Researcher: The target is an EthD domain-containing protein from Dothideomycetidae, possibly just one domain of it. The site spans helices, strands and a loop, and the binder is a nanobody, numbered sequentially.

Target: MAGLTVLYHKGTTLDMDHYLKVHIPLVEKLWGPYGMESAKVYKMDDDAAFCAQATLTWGSLDQIKKALAAPATKEIQDDVKKFADKEPIFIFGETLVSTGQEGAKSKI

Starting nanobody: EVQLVESGGGLVQAGGSLRLFCAASGFISGSIFTAWLRQAPGKRREWVALIWNDGDIFYADSVKDRFTISRDNAKNTVSLQMNSLKPEDTAIYFCARMLSFSRILWGQGTQVTVSS

Computed backbone of the complex, before any changes:
């Protein structure tokens, strides 16, 4: 498993209605075929270094790398400009551990 | 500013080979990946090969074992060797380089035509 994290700089003006109702469904539609499994969006507290975060869970790091290279990614990037006035940071990595009920799955 | 230019396109008979080159006008530290994509008539643009800055290489299933992407750091180029070409490989081929989440450079494209 792997994750892609998107961080919105403190002070970014976000249209949350567009982000949640338009952008997230677009991301699921376009990156779902590449192995994106789930998305969580967080509103950060007022004191945080970032004002919002999205965490996207993927089947593997290879899938993230292939998805980022897909032409569909440009459409996702262009849509960010419709709801955020500053460009976010994205980072990604391999899941080393996941805990709780139904945590990390073994490879099949 | 950095520009990407593709070269090496042309007309080739089925079963033949062709080598495409993607050159950048300068080097940008932190380049994430370079990809080759293609767009056939009436179809969406699709990636066919990519090379990540850490050396990971991926191919689309349709070109696996026939196409080879490689990087020449001394010449600051990325190339695509295309062997055993088929008419269905006919497309405009583009190189792209992701510099950051917000910056992807594209080339203008080069036509590859494979006659039967």
């Amino acid at each position: 498993m792997a994750g892609l994290t998107v961080l919105y700089h403190k002070g970014t003006t976000l249209d949350m209605d567009h982000y949640l109702k338009v952008h997230i469904p677009l991301v699921e539609k376009l990156w779902g075929p590449y192995g994106m499994e789930s998305a969580k969006v967080y509103k950060m507290d007022d004191d945080a270094a970032f004002c919002a975060q999205a965490t996207l869970t993927w089947g593997s790091l290879d899938q993230i790398k292939k998805a980022l290279a897909a032409p569909a990614t440009k459409e996702i990037q262009d849509d960010v400009k419709k709801f955020a006035d500053k460009e976010p940071i994205f980072i990604f990595g391999e899941t080393l551990v996941s805990t709780g009920q139904e945590g990390a799955k073994s490879k099949i | 500013e950095v520009q990407l230019v593709e070269s090496g396109g042309g007309l080739v008979q089925a079963g033949g080979s062709l080598r495409l080159f993607c050159a950048a006008s300068g080097f940008i530290s932190g380049s994430i990946f370079t990809a080759w994509l293609r767009q056939a008539p009436g179809k969406r643009r699709e990636w066919v090969a990519l090379i990540w800055n850490d050396g990971d290489i991926f191919y689309a299933d349709s070109v696996k074992d026939r196409f080879t992407i490689s990087r020449d750091n001394a010449k600051n180029t990325v190339s695509l060797q295309m062997n055993s070409l088929k008419p269905e490989d006919t497309a405009i081929y583009f190189c792209a380089r992701m510099l950051s989440f917000s910056r992807i450079l594209w080339g203008q494209g080069t036509q590859v035509t494979v006659s039967s």

Modeller: Every structure and outcome here is computed, with nothing measured at the bench. Each round is compared with the template, the best design so far.

Researcher: What happens with p.Leu50Phe in CDR2 and p.Ser102Gly in CDR3?

Modeller: The pair is predicted to be severely damaging. Leu50 rests against target Ala69, and Ser102 hydrogen-bonds to target Glu87. Phenylalanine adds bulk and glycine removes the hydroxyl, but no reliable complex emerges to show which matters.

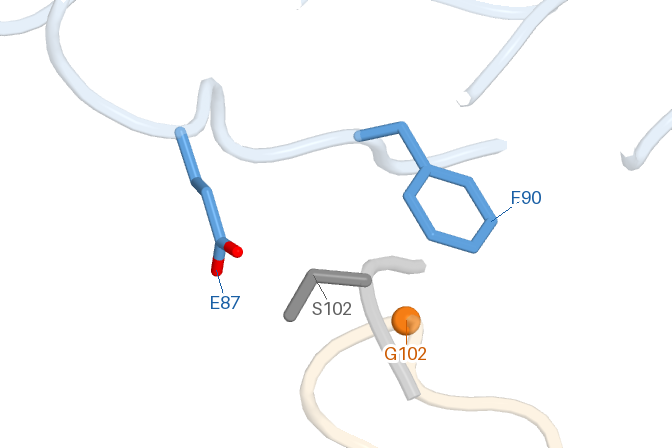
p.Ser102Gly overlaid on the earlier pose near target Glu87 and Phe90, with the old side chain gray, the new orange and target residues blue. Only one of the repeated predictions is pictured each time, with dashes for its possible hydrogen bonds; the discussion ignores those that don't recur across predictions.

Researcher: And p.Phe33Ser in CDR1 with p.Phe58Gln in CDR2?

Modeller: They are predicted to be very damaging. Phe33 covers target Leu68 and Ala69, while Phe58 lies along target Asp62, Lys65 and Lys66. The variant has no dependable pose, plausibly because polar replacements give up that aromatic packing.

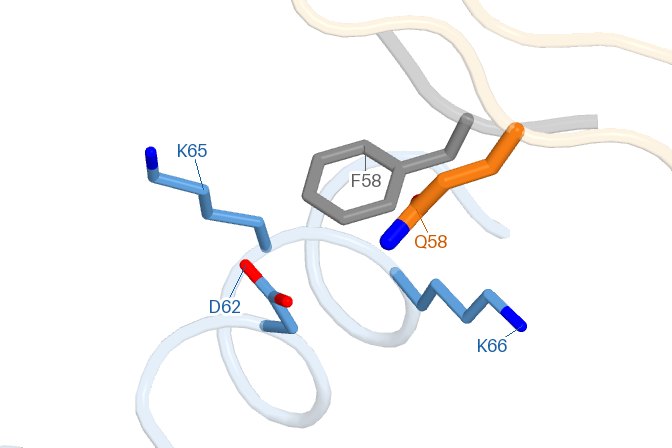
p.Phe58Gln with target Asp62, Lys65 and Lys66.

Researcher: What about p.Phe58Leu, plus p.Ser100Val and p.Ile104Lys in CDR3?

Modeller: Heavy damage is predicted, and the binding mode becomes uncertain. Leucine stays hydrophobic but lacks Phe58's flat face. Ser100 only grazes target Phe90, and Ile104 target Gln77, yet either mutation could contribute.

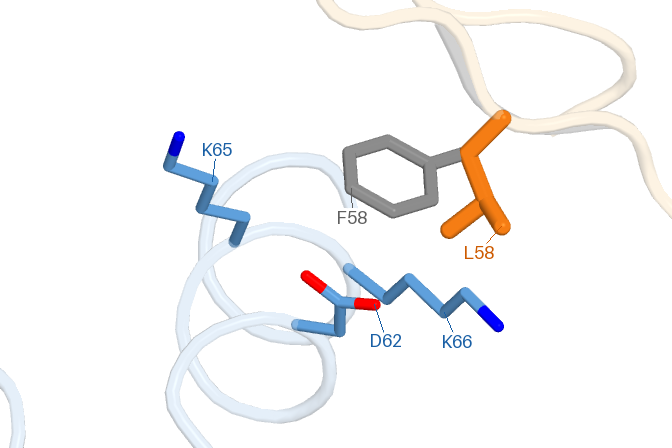
p.Phe58Leu overlaid on the earlier pose beside target Asp62, Lys65 and Lys66.

Researcher: How does p.Ile104Thr fare alone?

Modeller: It is predicted to be advantageous and becomes the template. Both side chains merely brush target Gln77, while framework Trp47 gains contact with target Ala69. A smaller, polar residue may suit this edge, though the contacts explain little.

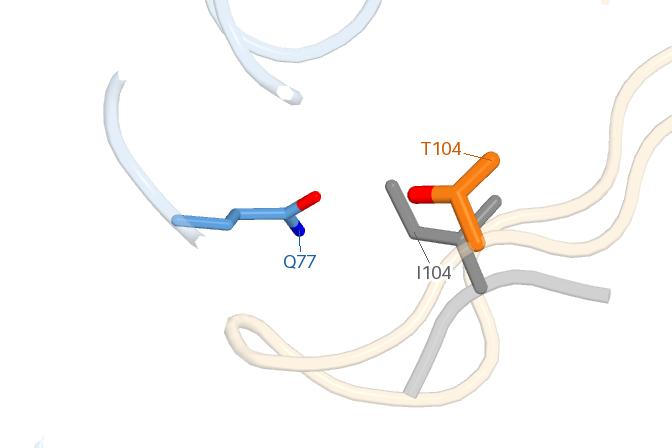
p.Ile104Thr beside target Gln77.

Researcher: What of p.Met98Ile and p.Phe101Ser, both in CDR3?

Modeller: The prediction is that they are highly damaging. Met98 skims target Leu68, Thr73 and Gln77. Phe101 sits against target Leu68 and Phe90, with a backbone hydrogen bond to target Gln77. Serine could leave that hydrophobic space empty, but without a credible pose the cause stays open.

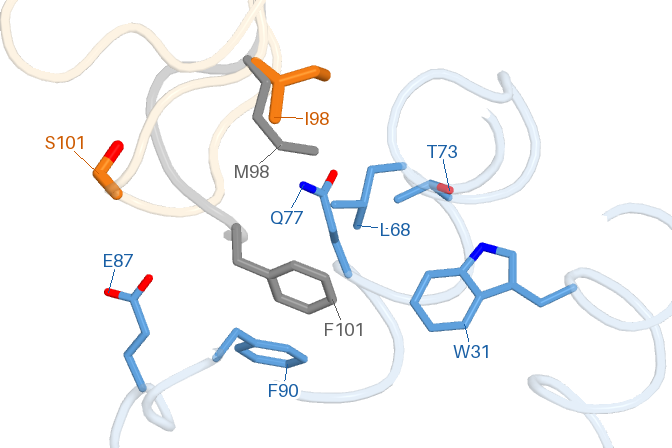
p.Phe101Ser and p.Met98Ile overlaid on the earlier pose among target Trp31, Leu68, Gln77 and Phe90.

Researcher: Take p.Phe33Tyr, p.Leu50Tyr and CDR2's p.Asp54Ser.

Modeller: Together they are predicted to be strongly damaging. Both tyrosines keep their predecessors' contacts, and Tyr33 adds a hydrogen bond to target Leu68's backbone. However, the salt bridge from Asp54 to target Lys65 disappears, and Phe58 leaves target Lys66. These losses may outweigh gains elsewhere, including around target Phe90.

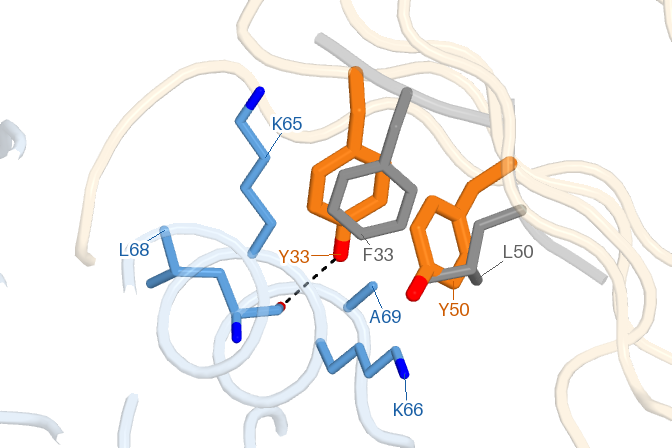
p.Leu50Tyr and p.Phe33Tyr with target Lys65, Lys66, Leu68 and Ala69.

Researcher: And p.Asp54Ile with p.Ser100Thr?

Modeller: This combination is predicted to be damaging. Isoleucine cannot form the salt bridge and hardly reaches target Lys65, and Trp47 loses target Ala69. Thr100 keeps serine's faint contact with target Gln77 and Glu87, so the missing charge is the likelier cause.

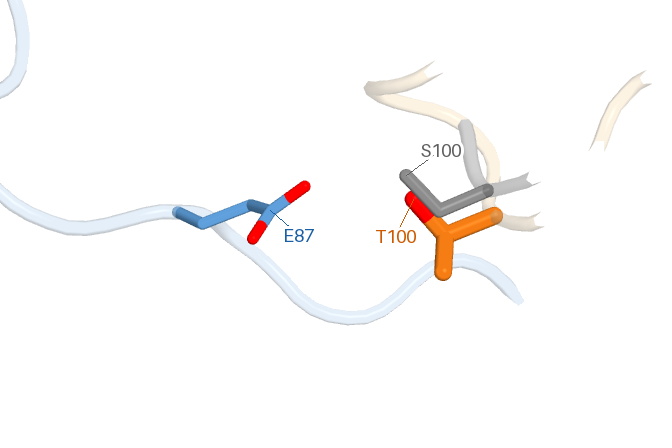
p.Ser100Thr near target Glu87.

Researcher: What comes of p.Phe58Asn and p.Ser100His?

Modeller: Predictions rate them very damaging, with no trustworthy placement. Asparagine offers less surface to target Lys65 and Lys66, and histidine may crowd target Glu87. Every replacement of Phe58 so far has accompanied other mutations, so its importance remains an inference.

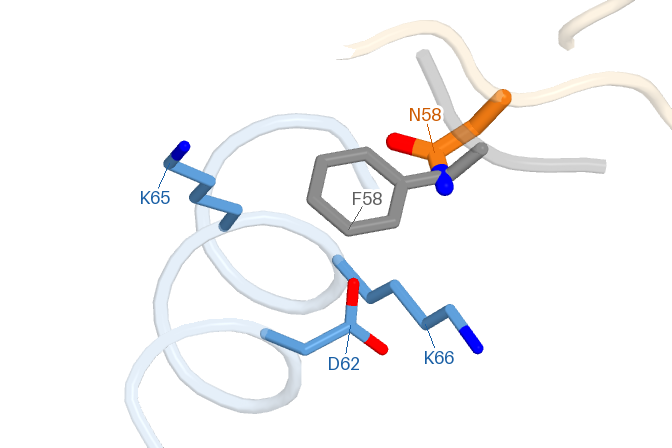
p.Phe58Asn with target Asp62, Lys65 and Lys66.

Researcher: How about p.Phe101Arg by itself?

Modeller: That mutation is predicted to be severely damaging. The ring against target Leu68 and Phe90 is gone, and the complex no longer settles reliably. A charge is probably costly in such hydrophobic surroundings.

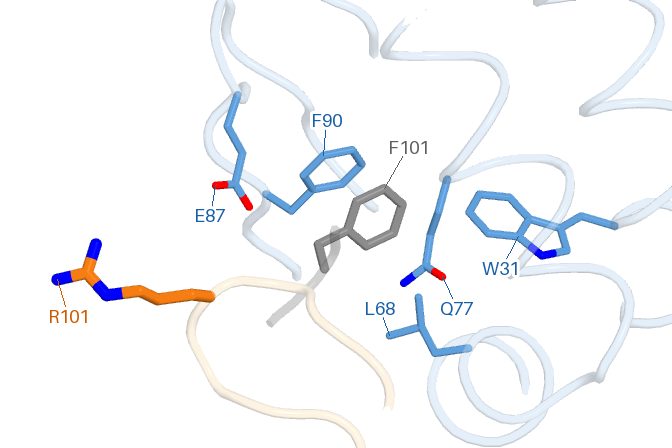
p.Phe101Arg overlaid on the earlier pose near target Trp31, Leu68, Glu87 and Phe90.

Researcher: And p.Asp56Ser in CDR2 with p.Ser100Ile?

Modeller: Major damage is predicted, leaving the pose unresolved. Asp56 sits near the like-charged target Asp62 but also forms a salt bridge with target Lys65. Serine removes attraction and repulsion alike, while isoleucine puts hydrophobic bulk near target Glu87. Either mutation could be responsible.

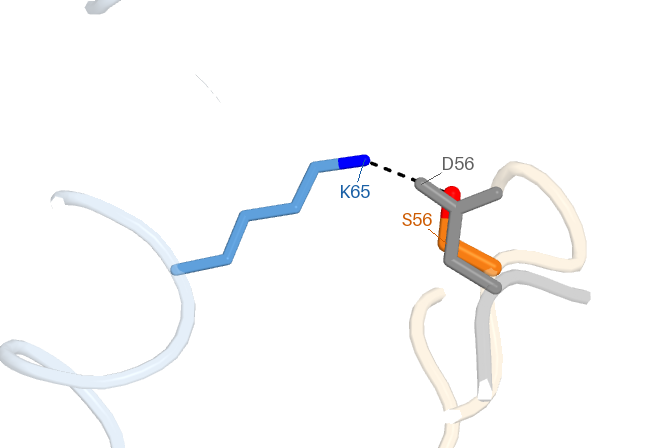
p.Asp56Ser beside target Lys65.

Researcher: What does p.Phe101Met do?

Modeller: It is predicted to be tolerated, scoring about level, so the template stays. Methionine preserves the contacts with target Leu68 and Phe90 and the backbone bond to target Gln77. Hydrophobic bulk apparently suffices to maintain them, even without a ring.

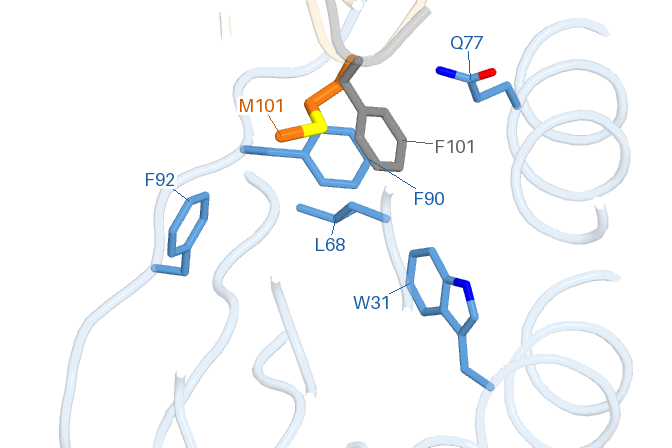
p.Phe101Met among target Trp31, Leu68, Gln77 and Phe90.

Researcher: Consider p.Trp52Gln in CDR2 with p.Ser102Tyr.

Modeller: Those are predicted to be highly damaging, and no convincing complex forms. Trp52 spans target Lys65, Leu68 and Phe92, which glutamine would struggle to cover. Tyrosine may also be too large where Ser102 bonds to target Glu87.

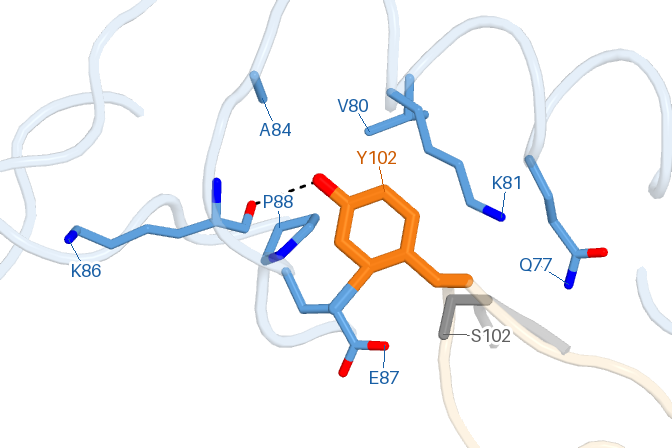
p.Ser102Tyr near target Gln77, Val80, Lys81 and Glu87.

Researcher: What about p.Ile32Lys in CDR1 with p.Phe101Tyr?

Modeller: The pair is predicted to be advantageous, and both enter the template. Ile32 has no stable contact, whereas Lys32 lies against target Phe90. Tyr101 leaves target Leu68, keeps Phe90 and reaches Val6, Trp31, Val80 and Pro88. Its backbone now bonds to target Glu87 as well as Gln77. The ring seems to fill the site more fully, but neither mutation can be credited alone.

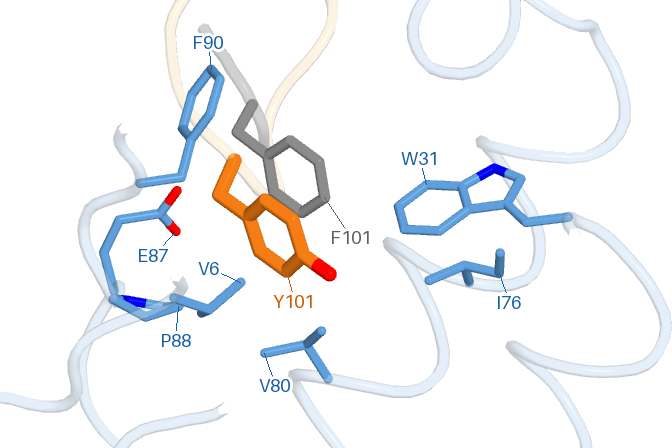
p.Phe101Tyr among target Val6, Trp31, Val80, Pro88 and Phe90.

Researcher: And p.Thr34Met in CDR1, with p.Trp52Phe and p.Asn53Asp in CDR2?

Modeller: An advantageous result is predicted, making this the template. Positions 34 and 53 have no lasting target contact before or after. Phe52 stays against target Lys65 but gives up tryptophan's hydrogen bond to that residue's backbone and its contacts with target Leu68 and Phe92. Lys32 now reaches target Phe92. These contacts do not clearly explain the gain.

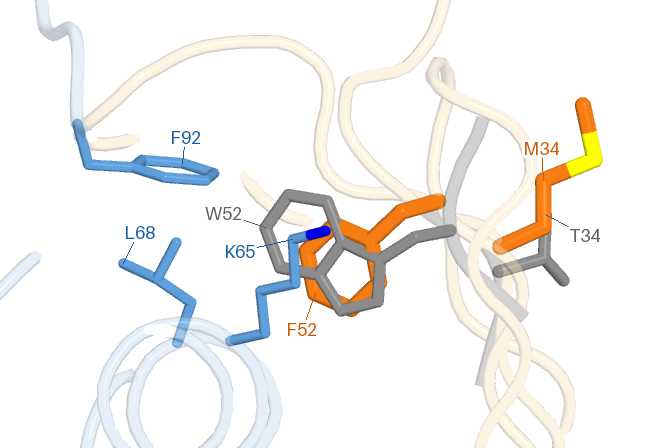
p.Trp52Phe and p.Thr34Met with target Lys65, Leu68 and Phe92.

Researcher: How does p.Thr104Lys turn out?

Modeller: It is predicted to be strongly damaging. In this template Thr104 hydrogen-bonds to target Gln77. Lysine lies against that residue and bonds to target Leu68's backbone instead. Meanwhile Met98 loses target Leu68, Ser102 loses target Gln77, and Tyr101 loses its backbone bond to target Glu87. The long side chain appears to unseat CDR3.

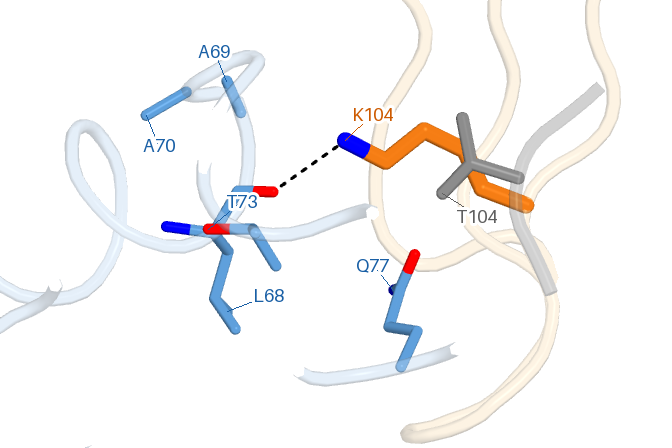
p.Thr104Lys near target Leu68, Ala69, Thr73 and Gln77.

Researcher: What about p.Met98Asn with p.Ser100Ile?

Modeller: They are predicted to be very damaging. Met98 now nestles against target Leu68 and Phe90, and Ser100 hydrogen-bonds to target Glu87, but neither replacement holds a contact. Tyr101 gains a backbone bond to target Phe90 yet leaves target Val6 and Trp31, suggesting the loop shifts without those supports.

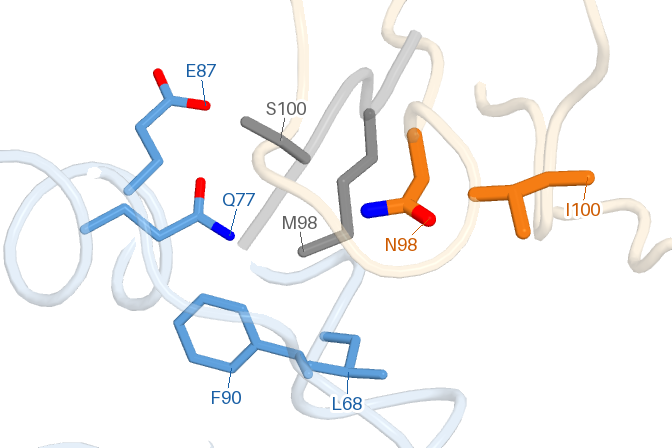
p.Met98Asn and p.Ser100Ile with target Leu68, Gln77, Glu87 and Phe90.

Researcher: Which design is best overall?

Modeller: The one carrying p.Ile32Lys, p.Thr34Met, p.Trp52Phe, p.Asn53Asp, p.Phe101Tyr and p.Ile104Thr. It is predicted to be far better than the start, with a confidently modelled interface.

Final nanobody: EVQLVESGGGLVQAGGSLRLFCAASGFISGSKFMAWLRQAPGKRREWVALIFDDGDIFYADSVKDRFTISRDNAKNTVSLQMNSLKPEDTAIYFCARMLSYSRTLWGQGTQVTVSS

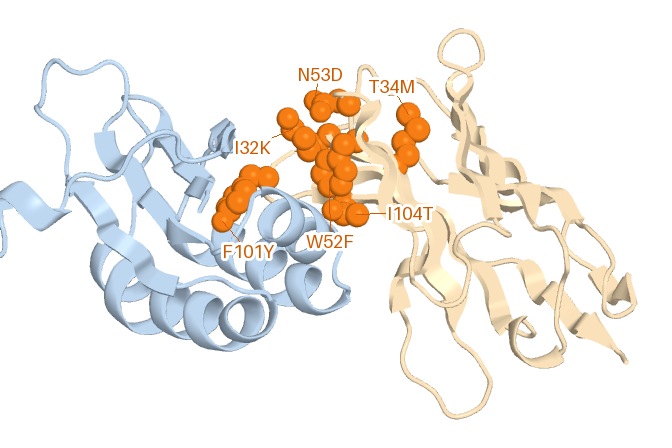
The whole final complex, with the target pale blue, the binder pale orange and side chains differing from the start as orange spheres.

Researcher: So what does this target want from a binder?

Modeller: The predictions favor a large, uncharged side chain at binder position 101, with tyrosine in the best design reaching target Val6, Trp31, Val80 and Phe90. Around it, Lys32 and Met98 cover target Phe90, while small hydroxyl residues at 100, 102 and 104 bond to target Glu87 and Gln77.

Along the target helix bearing Lys65 through Ala69, they favor aromatics at binder positions 33, 52 and 58, leucine at 50, and aspartates at 54 and 56 paired with target Lys65.

The clearest things to avoid are arginine at 101 and lysine at 104, each predicted to be damaging alone. Removing those aspartates, swapping the aromatics for polar residues or enlarging 100 and 102 also looks unfavorable, though that evidence comes only from combined mutations.